# Shaping a nanobody against a phage protein

The target is a phage protein from Eubacteriales, or possibly one domain of it.

Target sequence: MDKYDKELLKKIDSGEELTRSELCDIIFEFEIERKDGGNRRWSRSVTTISKIGDRYFSTTWEEGLTEYQENEYYYQPVEVEKKTYEKTITVNEWVPVNQESEDK

Starting nanobody: EVQLVESGGGLVQAGGSLGLSCSASGLTSRLRLRGWYRQAPGKQREFVARISSRGSTYYADTVKGRFTISRDNAKNTVYLQMNSLKPEDTAVYYCSSMPGTTAYYWGQGTLVTVSS

Co-folded model of the target and the binder:
Amino acid sequence: MDKYDKELLKKIDSGEELTRSELCDIIFEFEIERKDGGNRRWSRSVTTISKIGDRYFSTTWEEGLTEYQENEYYYQPVEVEKKTYEKTITVNEWVPVNQESEDK
Amino acid sequence: EVQLVESGGGLVQAGGSLGLSCSASGLTSRLRLRGWYRQAPGKQREFVARISSRGSTYYADTVKGRFTISRDNAKNTVYLQMNSLKPEDTAVYYCSSMPGTTAYYWGQGTLVTVSS
């Protein structure tokens, strides 16, 4: 982890707001995952997961969808961790007659 | 102020390959983020690939494993190698760059047509 990365983490830990340039770095230079919200006519909400060292951050921002709409960076990163849990879902499917198996 | 010029588009048969390139010129000599988007007729412009100044790459799921983005900072050029092309890849491909923090700059596009 280089000096810039450490300084960025110190700034986040101190609660100092990141500049637009630093937000762009977190969003784009450290990106490991992104999730796009539904498209609006001019923009869409994006949540990006960034990795800096061994730490993970979630940043929500607005991506412009046209040549006239700029990206907007309204929010600061929030430190996150990956939680894994199981979820039971009910599924329904139509199967051919006599597909009951020997699975007993 | 920043001018992006794409090249390398053309007609190719399905299963074939094309390499696109994008040169940047203008008042900005350093571009933070570079990428490729594409737009098929009647559809919104969709993300294809991007590469950061640190060399980190990200791809749309629809092209992952088939397309490769790279950059040559000395030539101020970004490349998109497209392999295993499908008719669905037919679109105008736009180079994009974000020199600051607020907007993507776009080239005029290069047409890629993939025939079946």
């Amino acid at each position: 982890m280089d000096k810039y990365d450490k300084e960025l983490l110190k700034k986040i830990d101190s609660g100092e707001e990141l500049t637009r340039s630093e937000l762009c770095d977190i969003i784009f230079e450290f990106e490991i995952e992104r999730k796009d919200g539904g498209n609006r006519r001019w923009s869409r909400s994006v949540t990006t997961i960034s990795k800096i060292g061994d730490r993970y951050f979630s940043t929500t921002w607005e991506e412009g969808l046209t040549e006239y709409q700029e990206n907007e960076y309204y929010y600061q990163p929030v430190e996150v961790e990956k939680k894994t849990y199981e979820k039971t879902i009910t599924v329904n499917e139509w199967v051919p007659v006599n597909q009951e198996s020997e699975d007993k | 102020e920043v001018q992006l010029v794409e090249s390398g588009g053309g007609l190719v048969q399905a299963g074939g390959s094309l390499g696109l390139s994008c040169s940047a010129s203008g008042l900005t000599s350093r571009l933070r983020l570079r990428g490729w988007y594409r737009q098929a007729p009647g559809k919104q412009r969709e993300f294809v690939a991007r590469i950061s100044s640190r060399g980190s790459t990200y791809y749309a799921d629809t092209v992952k494993g088939r397309f490769t983005i790279s950059r040559d900072n000395a030539k101020n050029t970004v490349y998109l190698q497209m392999n295993s092309l499908k008719p669905e890849d037919t679109a105008v491909y736009y180079c994009s760059s974000m020199p600051g923090t607020t907007a993507y700059y776009w080239g005029q596009g290069t047409l890629v047509t993939v025939s079946s």

The target site spans helices, strands and loops, mixing aromatic Phe28 with acidic Asp25, Glu29, Glu31 and Glu63 and basic Arg20 and Arg34. Numbering runs sequentially along each chain and follows no antibody scheme. None of these nanobodies has been made or assayed, so structures and outcomes alike are predictions. Each step alters the template, the best design so far.

## Ser52Val

The starting nanobody has no reliable placement on the target, so its contacts are unknown. What happens if Ser52, in CDR2, becomes valine?

The substitution is predicted to be damaging. Placement remains uncertain, leaving no contacts to explain why.

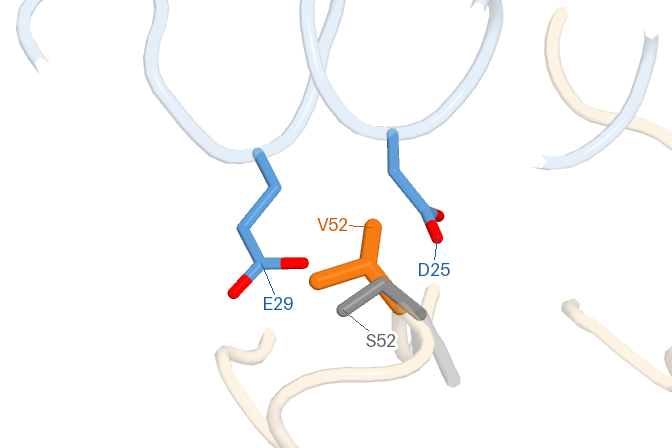
Ser52Val, with the old side chain in gray, the new in orange, and target Asp25 and Glu29 in blue. The close-ups each come from a single predicted structure, whose polar contacts are dashed; only those that persist from model to model count as bonds in the text.

## Ser52Trp

How does a large aromatic ring fare in place of the same serine?

Tryptophan is also predicted to be damaging, again without a dependable binding geometry to interpret.

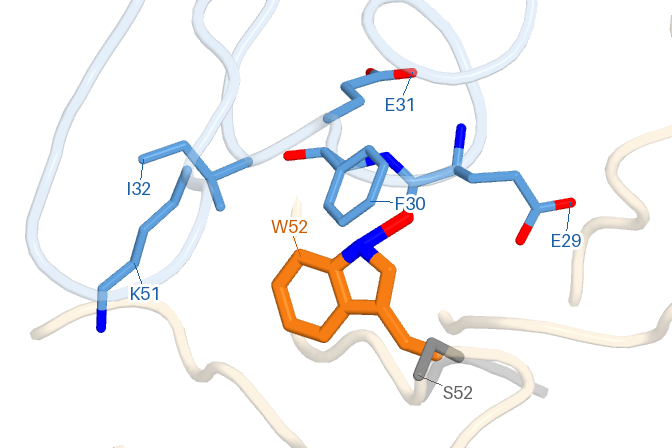
Ser52Trp near target Glu29, Phe30 and Glu31.

## Arg32Ser

What about exchanging the long, positive Arg32 of CDR1, its partners still unknown, for a small serine?

The prediction is a damaging one. The complex stays too uncertain to supply a reason.

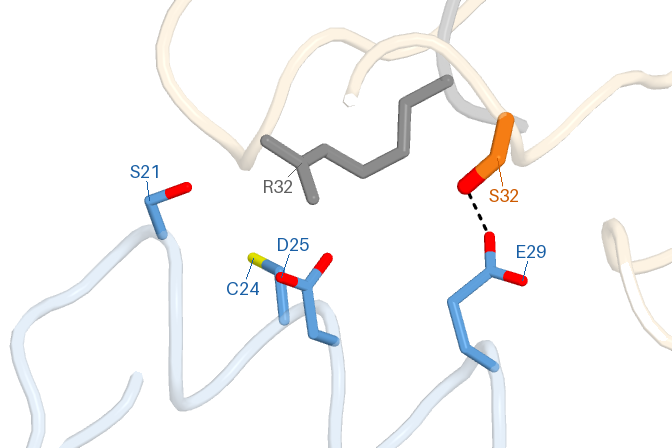
Arg32Ser with target Ser21, Cys24, Asp25 and Glu29.

## Tyr58Ala

Tyr58, in CDR2, likewise has no assignable contacts. What comes of cutting it back to alanine?

This is predicted to be advantageous, and the variant becomes the template. The nanobody now takes a well-defined position, with Ala58 against target Glu31. Perhaps the tyrosine ring obstructs a close approach that a methyl group allows.

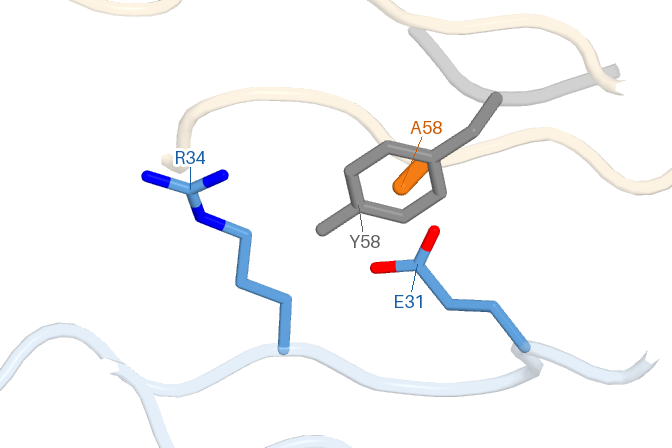
Tyr58Ala beside target Glu31 and Arg34.

## Ser56Thr

Ser56, in CDR2, hydrogen-bonds to the backbone of target Glu29. Does an added methyl group matter?

Threonine is predicted to be tolerated, with no clear gain, so serine stays. The backbone bond survives, probably because both residues offer a hydroxyl. Elsewhere, binder Thr101 loses its bond to target Arg20, and binder Tyr104 its packing against target Glu63.

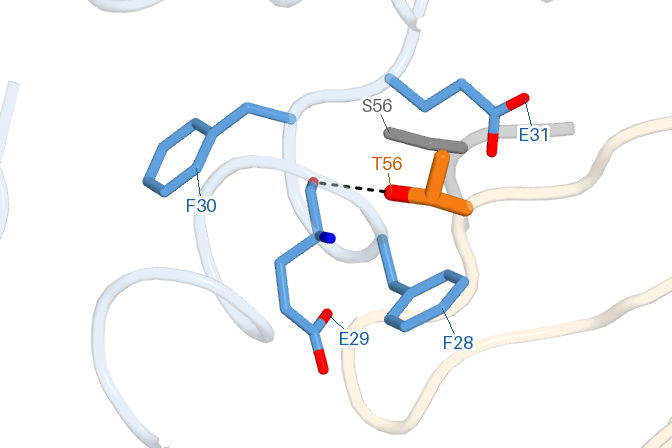
Ser56Thr alongside target Phe28 through Glu31.

## Arg50Met

Arg50, in CDR2, rests on target Phe28 and forms salt bridges with Glu31 and Glu63, but lies near the target's positive Arg34. What if it becomes neutral methionine?

The exchange is predicted to be neutral, and the template keeps arginine. Met50 lies against target Phe28 and Glu31. A long side chain may matter more than charge here, or relief from repulsion may offset the lost bridges.

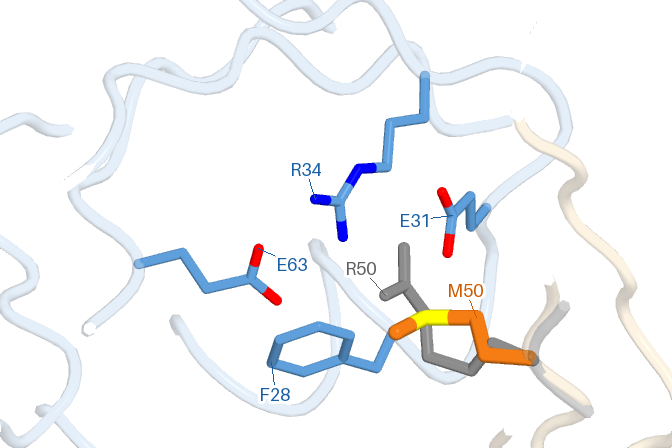
Arg50Met among target Phe28, Glu31, Arg34 and Glu63.

## Leu31Val

Leu31, in CDR1, makes no lasting contact with the target. Does shortening it to valine change anything?

It is predicted to be advantageous and is carried forward. Val31 has no steady partner either, but binder Ser56 replaces Ser52 in packing against target Glu29, and binder Ala103 meets target Glu70. The effect seems indirect, possibly through loop shape.

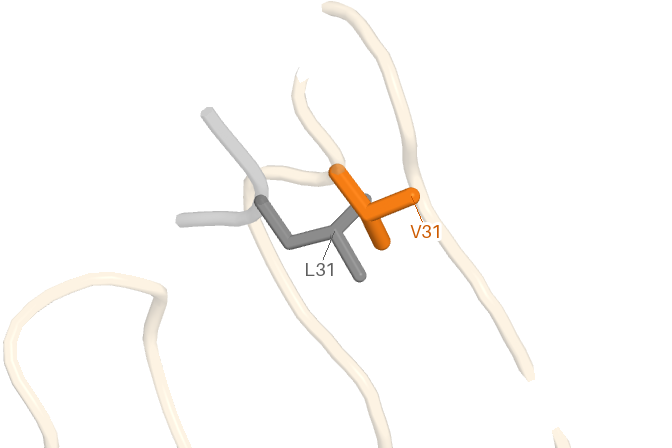
Leu31Val, with no target residue near enough to draw.

## Ser52Thr

In this template, binder Ser52 hydrogen-bonds to target Glu29. How does threonine, which also has a hydroxyl, compare?

It is predicted to be severely damaging. The nanobody loses its defined placement, suggesting little room for a branch here.

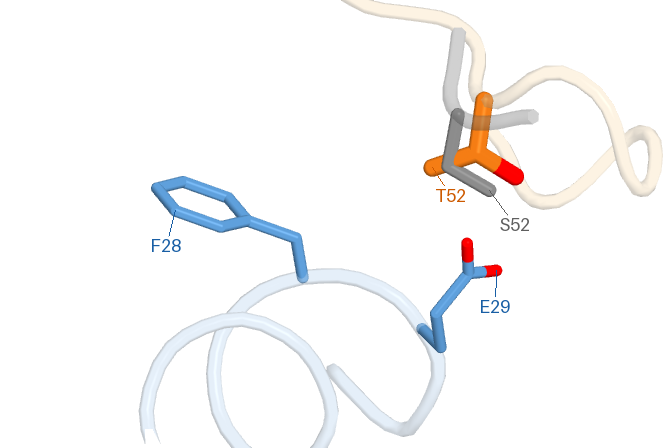
Ser52Thr overlaid near target Phe28 and Glu29.

## Leu33Ile

Leu33, in CDR1, sits against target Phe28. What follows from swapping it for its isomer, isoleucine?

A strongly damaging effect is predicted, and no reliable complex emerges. Branching next to the backbone may spoil the fit against the ring, even though the residue stays hydrophobic.

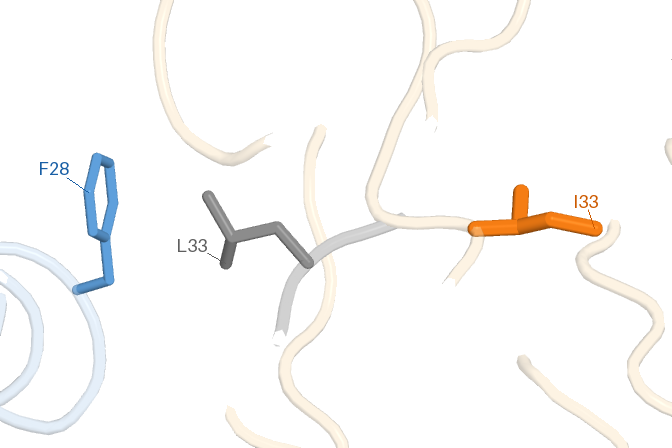
Leu33Ile overlaid beside target Phe28.

## Ser52Arg

Binder Ser52 bonds to an acid, target Glu29. What does a positive arginine do in its place?

Arginine is predicted to be highly damaging, and the binding geometry becomes uncertain. Its bulk probably outweighs any attraction between the charges.

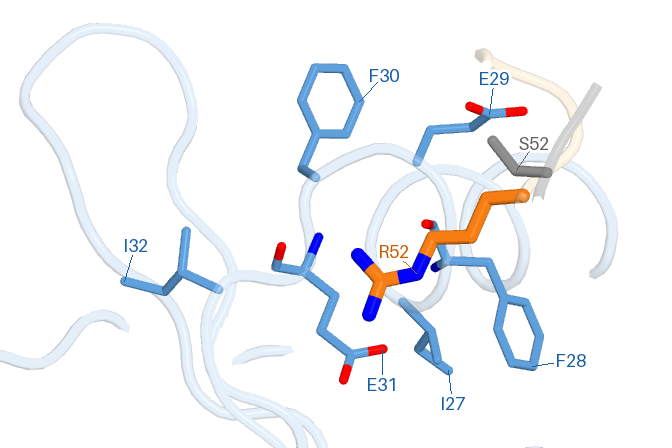
Ser52Arg overlaid along target Ile27 through Ile32.

## Met98Leu

Met98, in CDR3, also touches target Phe28. How does branched leucine serve there?

This step is predicted to be tolerated, and methionine remains. Leu98 still meets the ring, which may be enough, although binder Arg54 loses a backbone bond to target Glu29 and binder Thr102 loses contacts with target Glu70 and Tyr73.

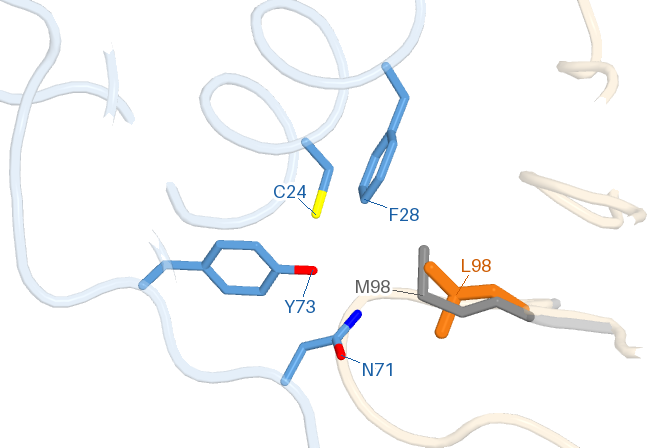
Met98Leu with target Cys24, Phe28, Asn71 and Tyr73.

## Arg50Val

Binder Arg50 now lies on target Phe28 and pairs with Glu31. What if it gives way to a short hydrophobic valine?

The result is predicted to be very damaging. Val50 only grazes Glu31 and misses Phe28. Binder Leu33 also leaves that ring, and binder Arg32 and Ser52 lose hydrogen bonds, though Arg32 gains a salt bridge to target Glu29. Since methionine is tolerated, lost reach is a likelier cause than lost charge.

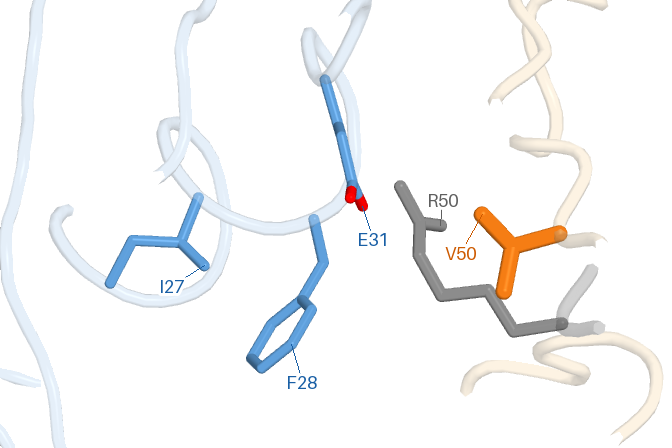
Arg50Val near target Ile27, Phe28 and Glu31.

## Leu33Phe

Binder Leu33 meets target Phe28 with an aliphatic side chain. What happens with a larger, aromatic one?

Phenylalanine is predicted to be strongly advantageous and joins the template. Phe33 keeps the contact with Phe28, plausibly with more surface shared between two rings. Framework Tyr37 and Arg45 gain hydrogen bonds to target Arg34 and Arg44, respectively. Target Glu29 gains packing from binder Arg32 while losing some CDR2 contacts.

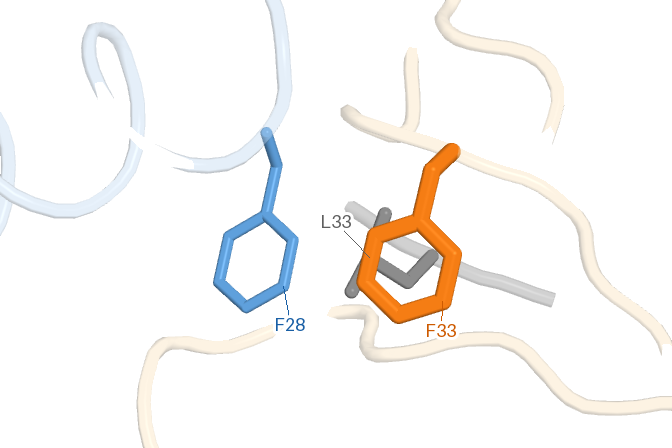
Leu33Phe beside target Phe28.

## Tyr104His

Tyr104, in CDR3, packs against and hydrogen-bonds to both target Glu63 and Asn71. How does histidine's smaller ring compare?

Histidine is predicted to be damaging. It keeps the packing with Glu63 and the bond to Asn71 but loses the other two interactions, perhaps for lack of reach. Binder Tyr37 also loses its bond to target Arg34, and new contacts from binder Gln44 and Arg50 apparently do not compensate.

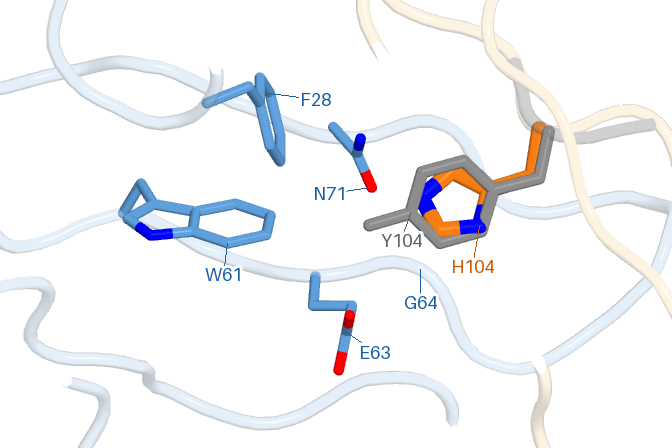
Tyr104His among target Phe28, Trp61, Glu63 and Asn71.

## Arg32Lys

Binder Arg32 forms a salt bridge with target Asp25, hydrogen-bonds to Ser21 and lies along Cys24, Asp25 and Glu29. Does it matter which positive residue sits here?

Lysine is predicted to be tolerated, and the template is unchanged. Lys32 keeps the salt bridge and the packing with Cys24 and Glu29, suggesting that length and charge count for more than the Ser21 bonds. Binder Arg54 gains a bridge to target Glu29, while binder Gln44 loses bonds to the target backbone.

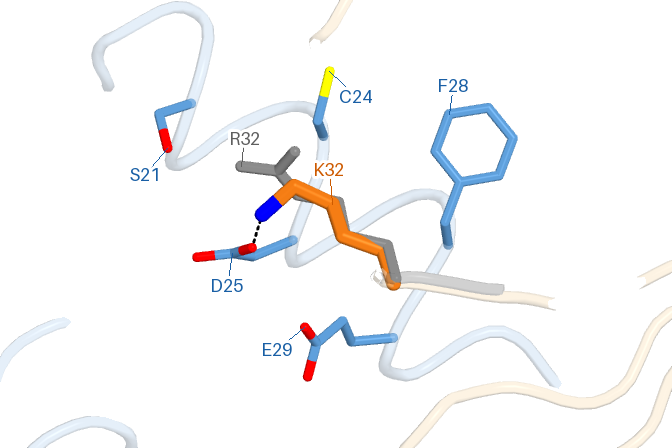
Arg32Lys with target Ser21, Cys24, Asp25 and Glu29.

## Arg50Asp

Binder Arg50 still touches target Phe28 and Glu31, close to the like-charged target Arg34. What does reversing its charge do?

Aspartate is predicted to be severely damaging, leaving no trustworthy placement. It is probably too short to reach Phe28 and may repel Glu31.

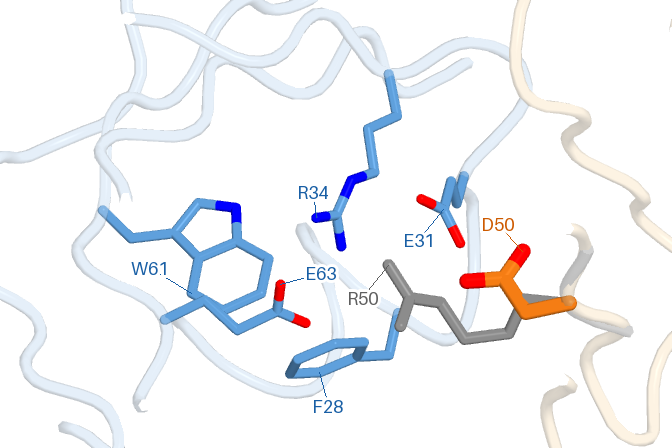
Arg50Asp overlaid among target Phe28, Glu31, Arg34 and Glu63.

## Ser52Thr alongside Phe33

With binder Phe33 present, Ser52 nestles against target Glu29 and bonds to its backbone. How does threonine fare in this setting?

It is again predicted to be damaging, though less so. Thr52 touches target Phe28 and bonds to Glu29, but neither it nor binder Ser56 holds the Glu29 backbone. Framework bonds to target Arg34 and Asn39 also disappear, while one to Arg44 forms. The extra methyl may nudge CDR2 out of position.

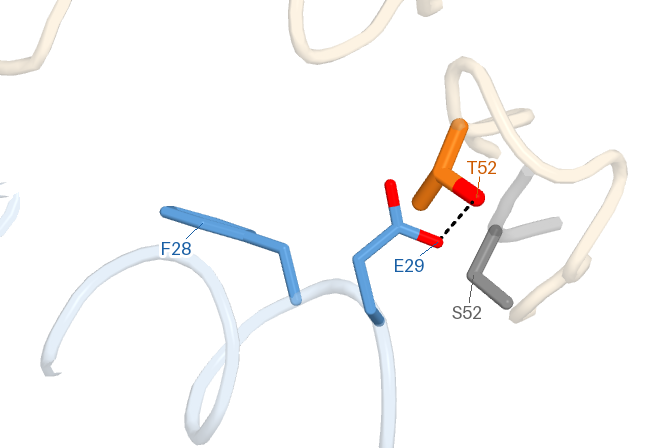
Ser52Thr beside target Phe28 and Glu29.

## Leu31Val/Leu33Phe/Tyr58Ala

The best design combines these substitutions and is predicted to be far better than the start, with a confidently modelled interface.

Final sequence: EVQLVESGGGLVQAGGSLGLSCSASGLTSRVRFRGWYRQAPGKQREFVARISSRGSTAYADTVKGRFTISRDNAKNTVYLQMNSLKPEDTAVYYCSSMPGTTAYYWGQGTLVTVSS

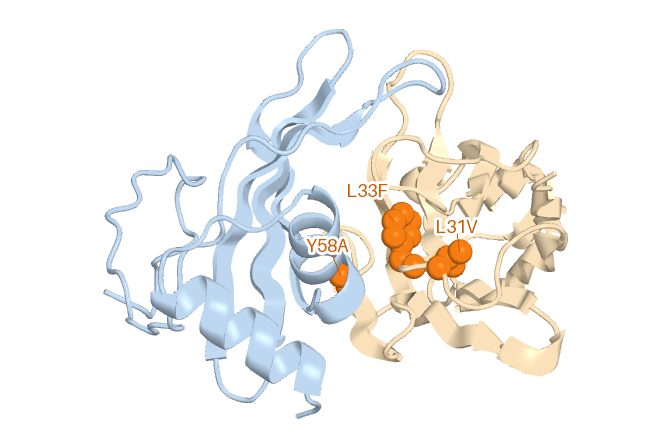
The whole complex, with the target pale blue, the nanobody pale orange and the Leu31Val/Leu33Phe/Tyr58Ala side chains as orange spheres.

What does this target want from a binder? The predictions favor surrounding its Phe28 with phenylalanine at binder position 33, a long arginine or methionine at 50, and methionine or leucine at 98. Around that core, they favor a long positive residue at 32 for target Asp25, tyrosine at 104 for target Glu63 and Asn71, and small hydroxyl residues at 52 and 56 for the backbone of target Glu29. Binder Arg30, Arg54 and several framework residues add modelled contacts that no step tests directly.

Smaller residues are favored at two positions, alanine at 58 and valine at 31. The predictions argue against enlarging binder Ser52, putting a short residue at 50, or using serine at 32, isoleucine at 33 or histidine at 104.